The target was the peptidase A2 domain-containing protein from Nasonia vitripennis.

Target sequence: MIESGADTSLVAAADRARIIPNDGLLDTFAICMLKKYNILHKDGSVNQDHDSYTIFSDNPDVYRISERCKAKIGKDAGETARKIMNCFAEDGDSLLPYSTHPPPTPC

Starting minibinder: PSLSKKEEKEAKKKLRKILKKFFNDKISFNEVKKRTLKIKKKYGLSSRELMRLIVEVMFEMREKGEMSEFMFHVNLILFILASAAN

Predicted structure:
Amino acid sequence: MIESGADTSLVAAADRARIIPNDGLLDTFAICMLKKYNILHKDGSVNQDHDSYTIFSDNPDVYRISERCKAKIGKDAGETARKIMNCFAEDGDSLLPYSTHPPPTPC
Amino acid sequence: PSLSKKEEKEAKKKLRKILKKFFNDKISFNEVKKRTLKIKKKYGLSSRELMRLIVEVMFEMREKGEMSEFMFHVNLILFILASAAN
């Protein structure tokens, strides 16, 4: 059975804004993704382990942004997940590999 | 320092299998970390080289329609930041 009609329209809206809306409609998605990546424990608490597996760069901003964003705390797991995801999206966007320039195309 | 073209292709094929399993919830992120580190050792990769190959595989998945642009962005950001946090 196909579930999650929210995935269709709300995911598209989040993609356009590149942030999770503060109205809580994508809380389940945010919680699920953060648990999948071990940022949250299964109980919804933030994983505080300091075991660096940094394979994407020696960039100190990666560590700084990760620690700052993981410090976002809300009143429950949903608000915490929204705050963390939005922090990642806003501050972490500069960390993405800048490889989207098409090569110069000959005519 | 650099891989041969054959070794690079082999490493990316293995990384693609790992990432497909992870995105389909077949293995945990801890297992992803463990398996990618084994590939790093096997092919003598620097962390930067391993990162490049993983990003290339994710990009290829997006181009093949196996991952939406939104999910590509989310997975890439989380992979980078979760790797630093864990």

All structures and binding outcomes here came from computed predictions of the interface, not from measurements.

The first design carried L37I+M51Y. Binder Leu37, on helix 2, had packed against target Tyr53, and Met51, on helix 3, against target Ile55 and Phe56. The prediction: no change in binding. Ile37 still met Tyr53, while Tyr51 kept Phe56 but lost Ile55. The starting binder remained the template, the best design so far and the basis for the next.

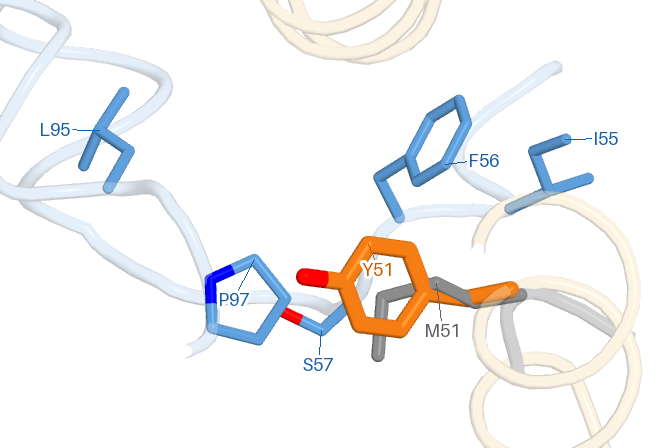
M51Y near target Ile55, Phe56 and Pro97, with the old side chain in gray, the new one in orange and target residues in blue. Each close-up shows one of several predicted models, with close polar atoms joined by dashes; the text follows the consensus of the predictions, so the two can differ.

I80P replaced a helix 4 isoleucine that lay against target Phe56 and Val62. Predicted binding was on par with the template's. Pro80 kept only Phe56, the pose shifted, and hydrogen bonds to target Tyr53 and Tyr37 gave way to one from binder Ser47 to the target's Ile55 backbone. Proline usually disrupts a helix, but perhaps cost little this near the end. It was not kept.

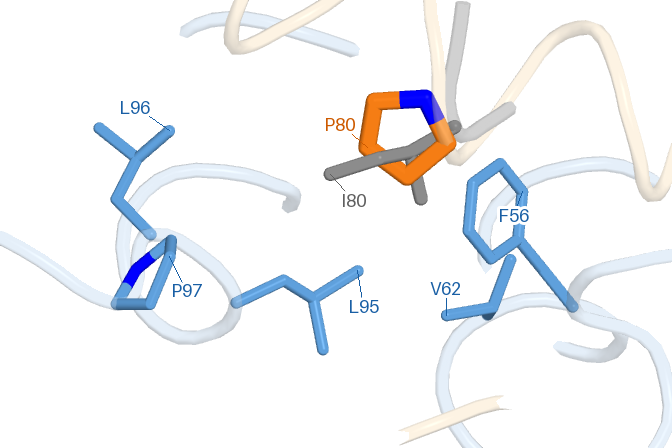
I80P beside target Phe56, Val62 and Leu95.

L81F changed the next residue, which sat among target Ile65, Ser66, Phe88 and Leu95, its backbone hydrogen-bonded to Ser66. The variant's predicted affinity came out ahead. Phe81 preserved all of this and also reached target Val62 and Gly92, while binder Val74 and Ile77 gained packing. The larger ring probably filled a mostly hydrophobic pocket more completely. This became the template.

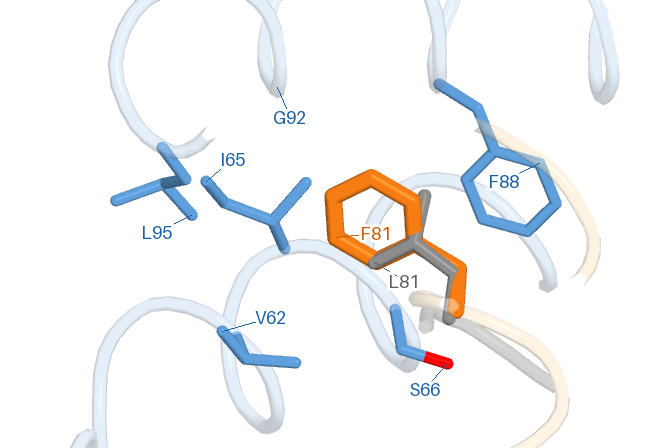
L81F among target Val62, Ile65, Ser66, Phe88, Gly92 and Leu95.

A82F+A84L enlarged two helix 4 alanines, Ala82 facing target Tyr37 and Ile39, and Ala84 facing target Val62. The pair yielded a looser binder in the model and was dropped. Phe82 met target Ile39, Lys70 and Phe88, and Leu84 added Phe56 and Ser57, but binder Phe81 lost its backbone hydrogen bond to Ser66. I suspect the added bulk kept the helix from seating properly.

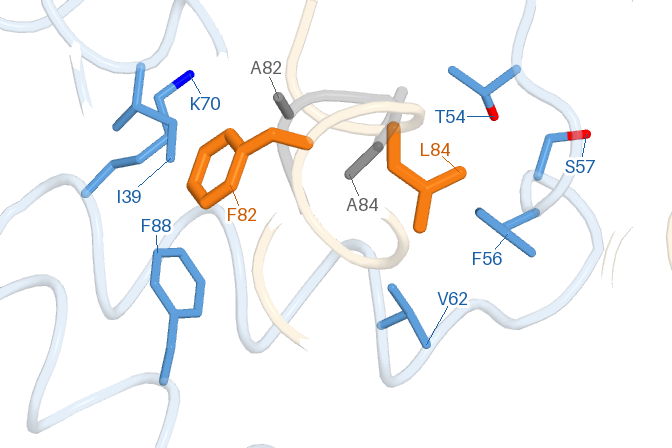
A82F+A84L with target Ile39, Phe56, Val62, Lys70 and Phe88.

In I77D+A85S, the outgoing residues were Ile77 of helix 4, against target Phe88, Ala89 and Leu96, and Ala85 of the tail, against target Ser52. My read of the prediction was probably no real difference, and the template stood. Asp77 held on to Phe88 alone, and Ser85 hydrogen-bonded to the target's Asp51 backbone. A charge on so hydrophobic a patch was surprisingly well tolerated.

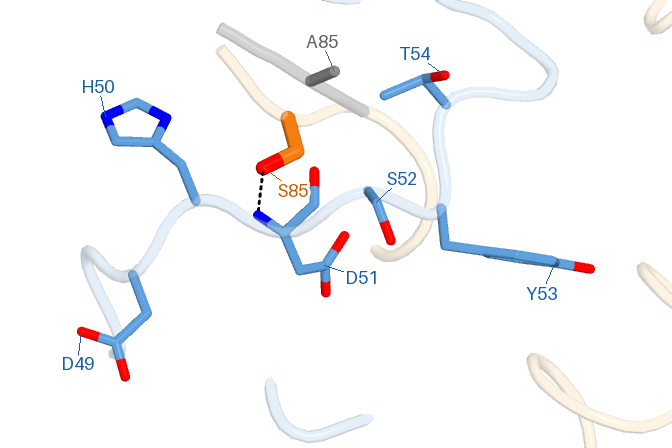
A85S beside target Asp51, Ser52 and Tyr53.

F22I+A85L paired another mutation of Ala85 with one on helix 1, where Phe22 packed on target Lys36 and Tyr37 and made a backbone hydrogen bond to Lys36. The computed result: unchanged binding. Ile22 lost Tyr37, while Leu85 moved from target Ser52 to Tyr63, Ser66 and Glu67. The gains and losses may have balanced, and neither mutation was retained.

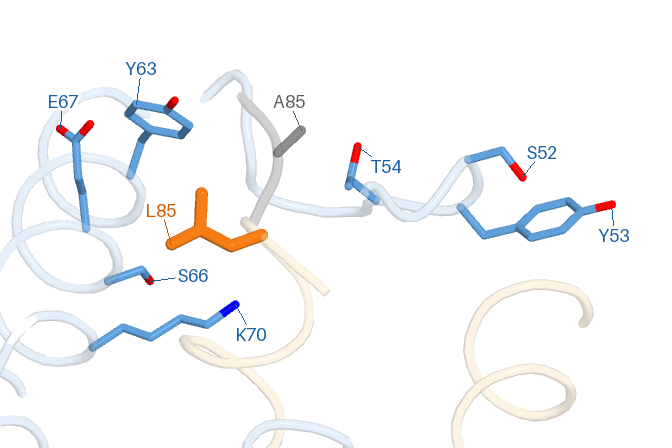
A85L with target Ser52, Tyr63, Ser66 and Glu67.

F22Y+F70L added a hydroxyl to that same Phe22 and removed the ring of Phe70, which rested on target Phe29 from helix 4. Predicted binding was far worse than the template's. No reliable pose emerged, so there were no new contacts to interpret. Either lost aromatic packing or a poorly accommodated hydroxyl could have been responsible, and both mutations were discarded.

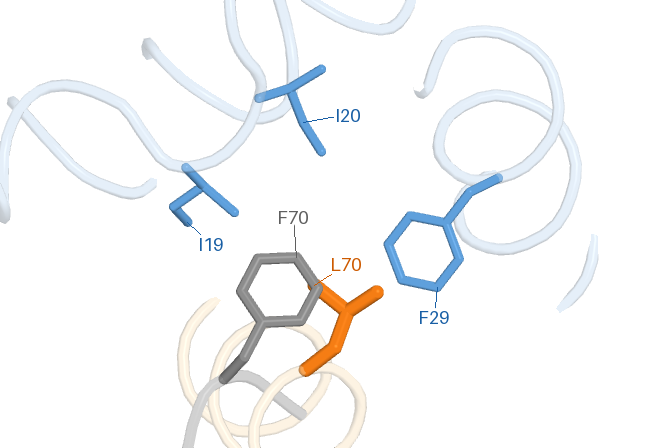
F70L, laid onto the earlier design's pose, near target Ile19, Ile20 and Phe29.

M71N+A84E put polar residues on helix 4, where Met71 had covered target Phe29 and Met33, and Ala84 had touched target Val62. The modelled affinity came out behind, so the template stayed. Asn71 only grazed Phe29, whereas Glu84 hydrogen-bonded to the target backbone at Ile55 and Phe56. Those bonds seemingly did not repay the lost hydrophobic cover, though crowding at position 84 was also possible.

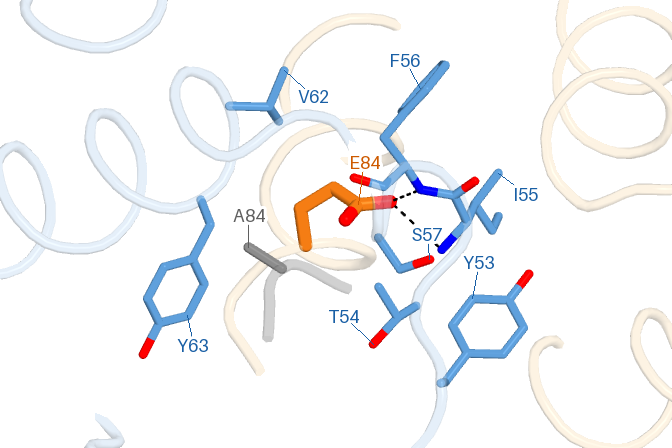
A84E beside target Thr54, Ile55, Phe56 and Val62.

R48A+F81A trimmed Arg48 of helix 3, which had no consistent target contact in this template, and Phe81, in its pocket between target Val62 and Phe88. This gave a weaker predicted binder and was set aside. Ala48 made no lasting contact either, and Ala81 retained only Phe88, losing even the bond to target Ser66. The emptied pocket was the likelier cause, in line with L81F.

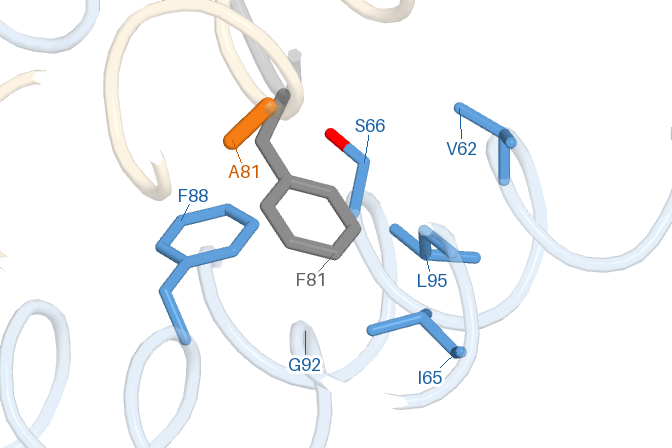
F81A among target Val62, Ile65, Ser66, Phe88, Gly92 and Leu95.

S47V+N75L made two polar residues hydrophobic. Ser47, on helix 3, had lain against target Ile55, and Asn75, on helix 4, had hydrogen-bonded to target Tyr37. I read the prediction as a large loss in affinity, and the template was kept. The model could not place this binder with confidence. Leucine cannot replace the asparagine's hydrogen bond, a plausible cause, but the valine could not be ruled out.

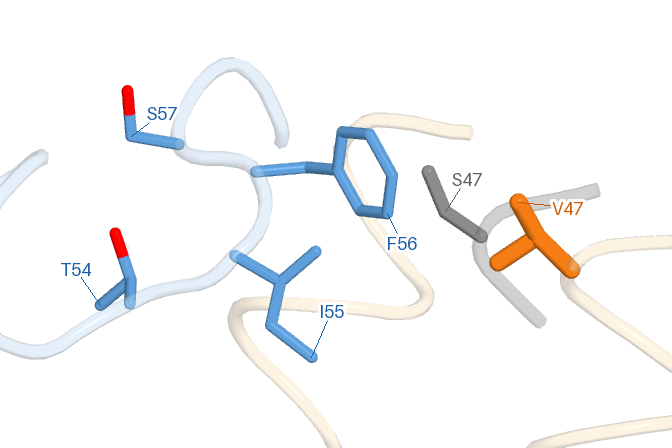
S47V near target Thr54, Ile55, Phe56 and Ser57.

I77D then appeared alone, again removing the isoleucine that met target Phe88, Ala89 and Leu96. The model's verdict: no change in binding. Asp77 gave up that packing and hydrogen-bonded to target Tyr98, which may have compensated. Ile77 stayed in the template.

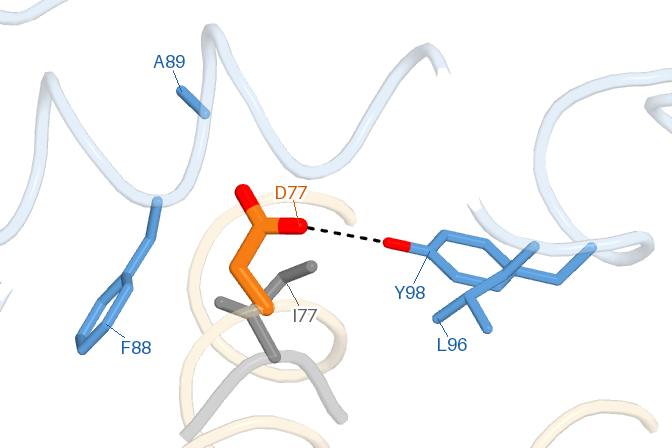
I77D with target Phe88, Ala89, Leu96 and Tyr98.

H73Y+A85S changed His73 of helix 4, which touched target Thr100, and Ala85, still by target Ser52. Binding was predicted to be better than the template's, and both mutations were carried forward. Tyr73 packed on target Ala89 and hydrogen-bonded to its backbone. Ser85 lay against target Tyr63 and Glu67, bonding to Ser66 and, through its own backbone, to Lys70. The earlier neutral design containing A85S pointed toward the tyrosine, but the serine sat differently here, so either could have contributed.

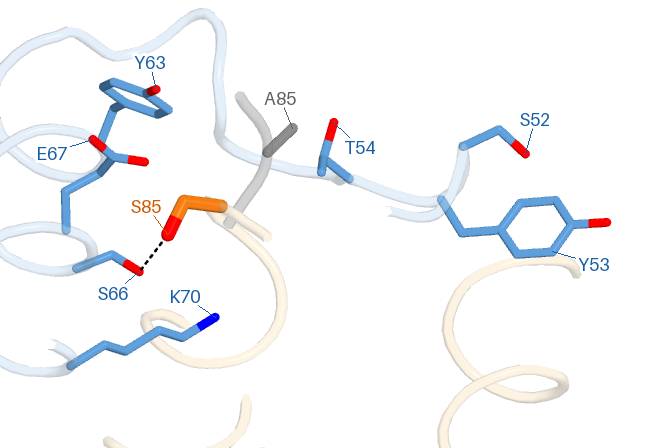
A85S with target Ser52, Tyr63, Ser66, Glu67 and Lys70.

F59Y+I77D involved Phe59 of helix 3, which had no stable target contact, and Ile77, now on target Phe88 and Ala89. Predicted affinity fell behind the template's, and the pair was dropped. Tyr59 reached target Pro103, Asp77 scarcely met its neighbours, and the pose shifted, costing helix 2 contacts with target Tyr53 and Ile55. Since I77D alone had been neutral, the cause probably involved Tyr59 or the changed template.

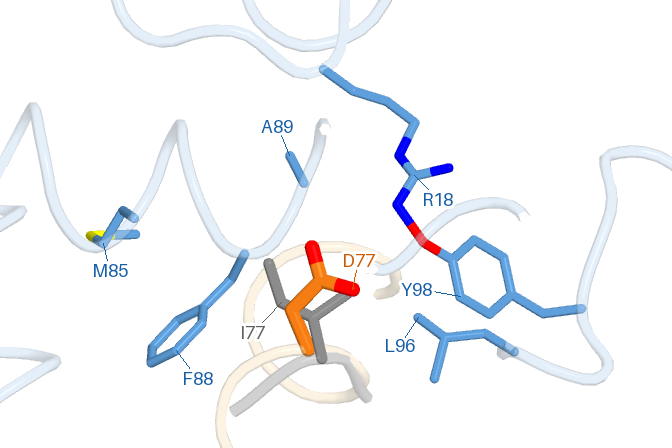
I77D near target Phe88, Ala89, Leu96 and Tyr98.

F22L+V55A shrank Phe22, against target Lys36 and Tyr37, and Val55 of helix 3, against target Pro97. The result was a tighter predicted binder, which became the template. Leu22 and Ala55 kept the same partners, while binder Met51 gained target Val62 and Ile77 regained target Leu96. Smaller side chains may have let the helices settle closer, but the contacts did not show which mutation mattered.

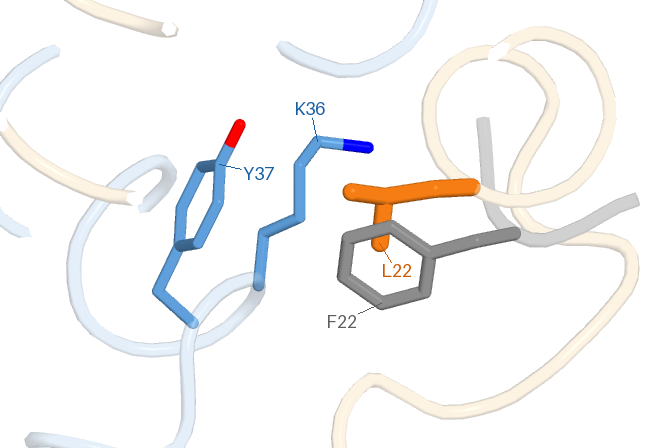
F22L against target Lys36 and Tyr37.

F59Y came next by itself, at a phenylalanine that just brushed target Ser99. My reading of the model was probably no real difference. Tyr59 found no steady partner, as might be expected at the rim of the interface, and was not adopted. Each half of F59Y+I77D had now been neutral alone, albeit on different templates.

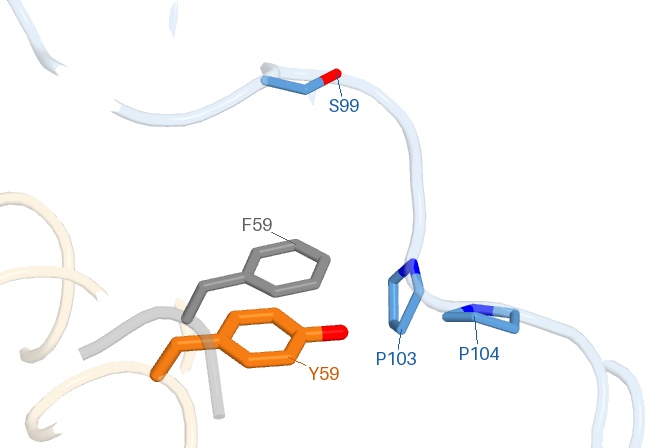
F59Y near target Ser99, Pro103 and Pro104.

N75H+I77D replaced Asn75, hydrogen-bonded to target Tyr37, and Ile77, on target Phe88, Ala89 and Leu96. The predicted outcome: equivalent binding, leaving the template in place. His75 preserved the Tyr37 bond and added packing on target Met33, and Asp77 again bonded to target Tyr98, though binder Lys40 lost its salt bridge to target Asp58. Set beside the design containing N75L, this suggested that position 75 needed a hydrogen-bonding group more than asparagine itself.

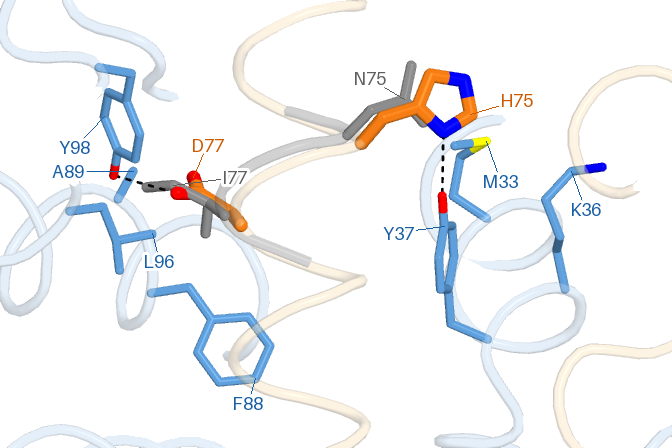
N75H+I77D with target Met33, Tyr37, Phe88 and Tyr98.

K33L+K34Q removed two helix 2 lysines that packed on target Tyr53, with Lys33 also bonding to its backbone and touching target Ile55. Computed binding was worse than the template's, so the lysines stayed. Leu33 kept the packing but could not make that hydrogen bond, and Gln34 formed its own to Tyr53. The lost backbone bond may have mattered, as may the loss of positive charge near an acidic target loop.

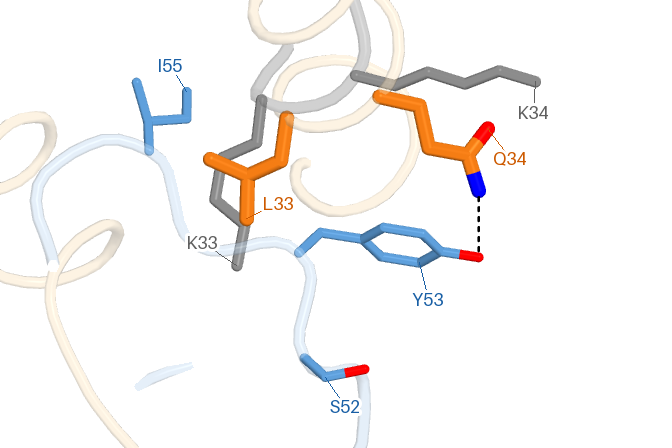
K33L+K34Q beside target Ser52, Tyr53 and Ile55.

F29V+E69M changed binder Phe29, which lay on target Tyr37 and Asn38 from helix 2, and Glu69 of helix 4, which had no regular target partner. The predicted affinity came out far behind, and neither mutation was kept. Val29 retained only Tyr37, Met69 touched target Asp15, and binder Lys33, Met51 and Val74 each lost an interaction. The ring may have braced the binder against the target, though these modest changes did not fully explain so large a drop.

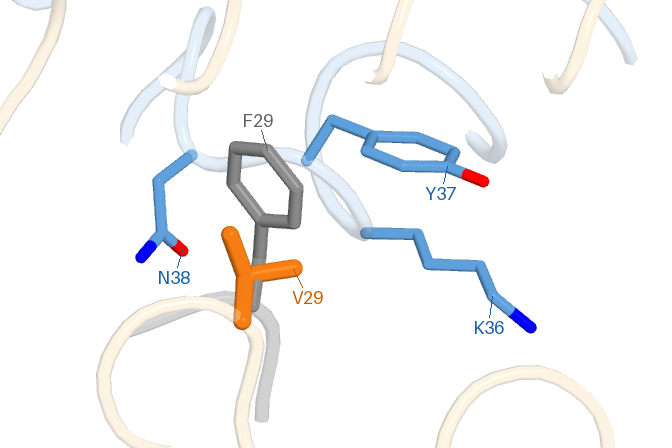
F29V near target Lys36, Tyr37 and Asn38.

The best design overall was the one produced by F22L+V55A, which also carried H73Y, L81F and A85S. It was predicted to bind far better than the starting binder, with a confidently modelled interface.

Final sequence: PSLSKKEEKEAKKKLRKILKKLFNDKISFNEVKKRTLKIKKKYGLSSRELMRLIAEVMFEMREKGEMSEFMFYVNLILFIFASASN

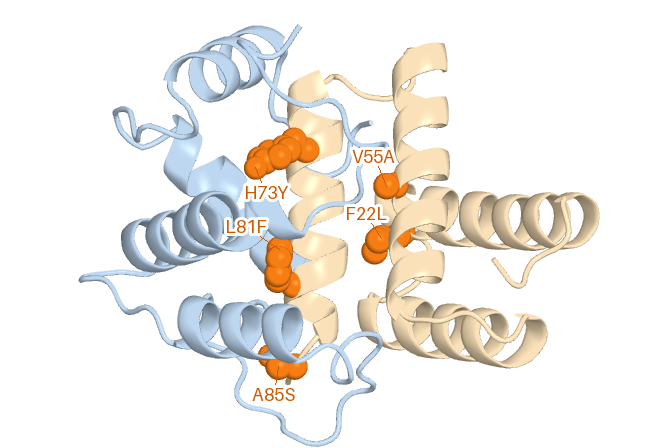
The final complex, with the target in pale blue, the binder in pale orange and side chains that differ from the start as orange spheres.

Taken together, the predictions favored a largely hydrophobic helix 4. The clearest preference was for phenylalanine at binder position 81, filling the target pocket lined by Val62, Ile65, Phe88 and Leu95. Binder Phe70, Met71, Val74 and Leu78 covered the target surface around Phe29 and Met33. Among the polar contacts, the predictions favored asparagine or histidine at 75, bonded to target Tyr37, and the pairing of Tyr73 with Ser85, which in the final model bonded to target Asp93 and Ser66, respectively. Outside that helix, they favored keeping binder Phe29 on target Tyr37 and Asn38, keeping Lys33 and Lys34 on target Tyr53, and combining leucine at 22 with alanine at 55. Binder positions 59, 77 and 80 tolerated the single mutations tried.

The predictions argued against emptying the pocket at 81, enlarging Ala82 and Ala84, shrinking the binder's rings at 29 and 70, making 71 polar or making 75 nonpolar. Each of those warnings came from a design with paired mutations, so the blame on any one position remained an inference.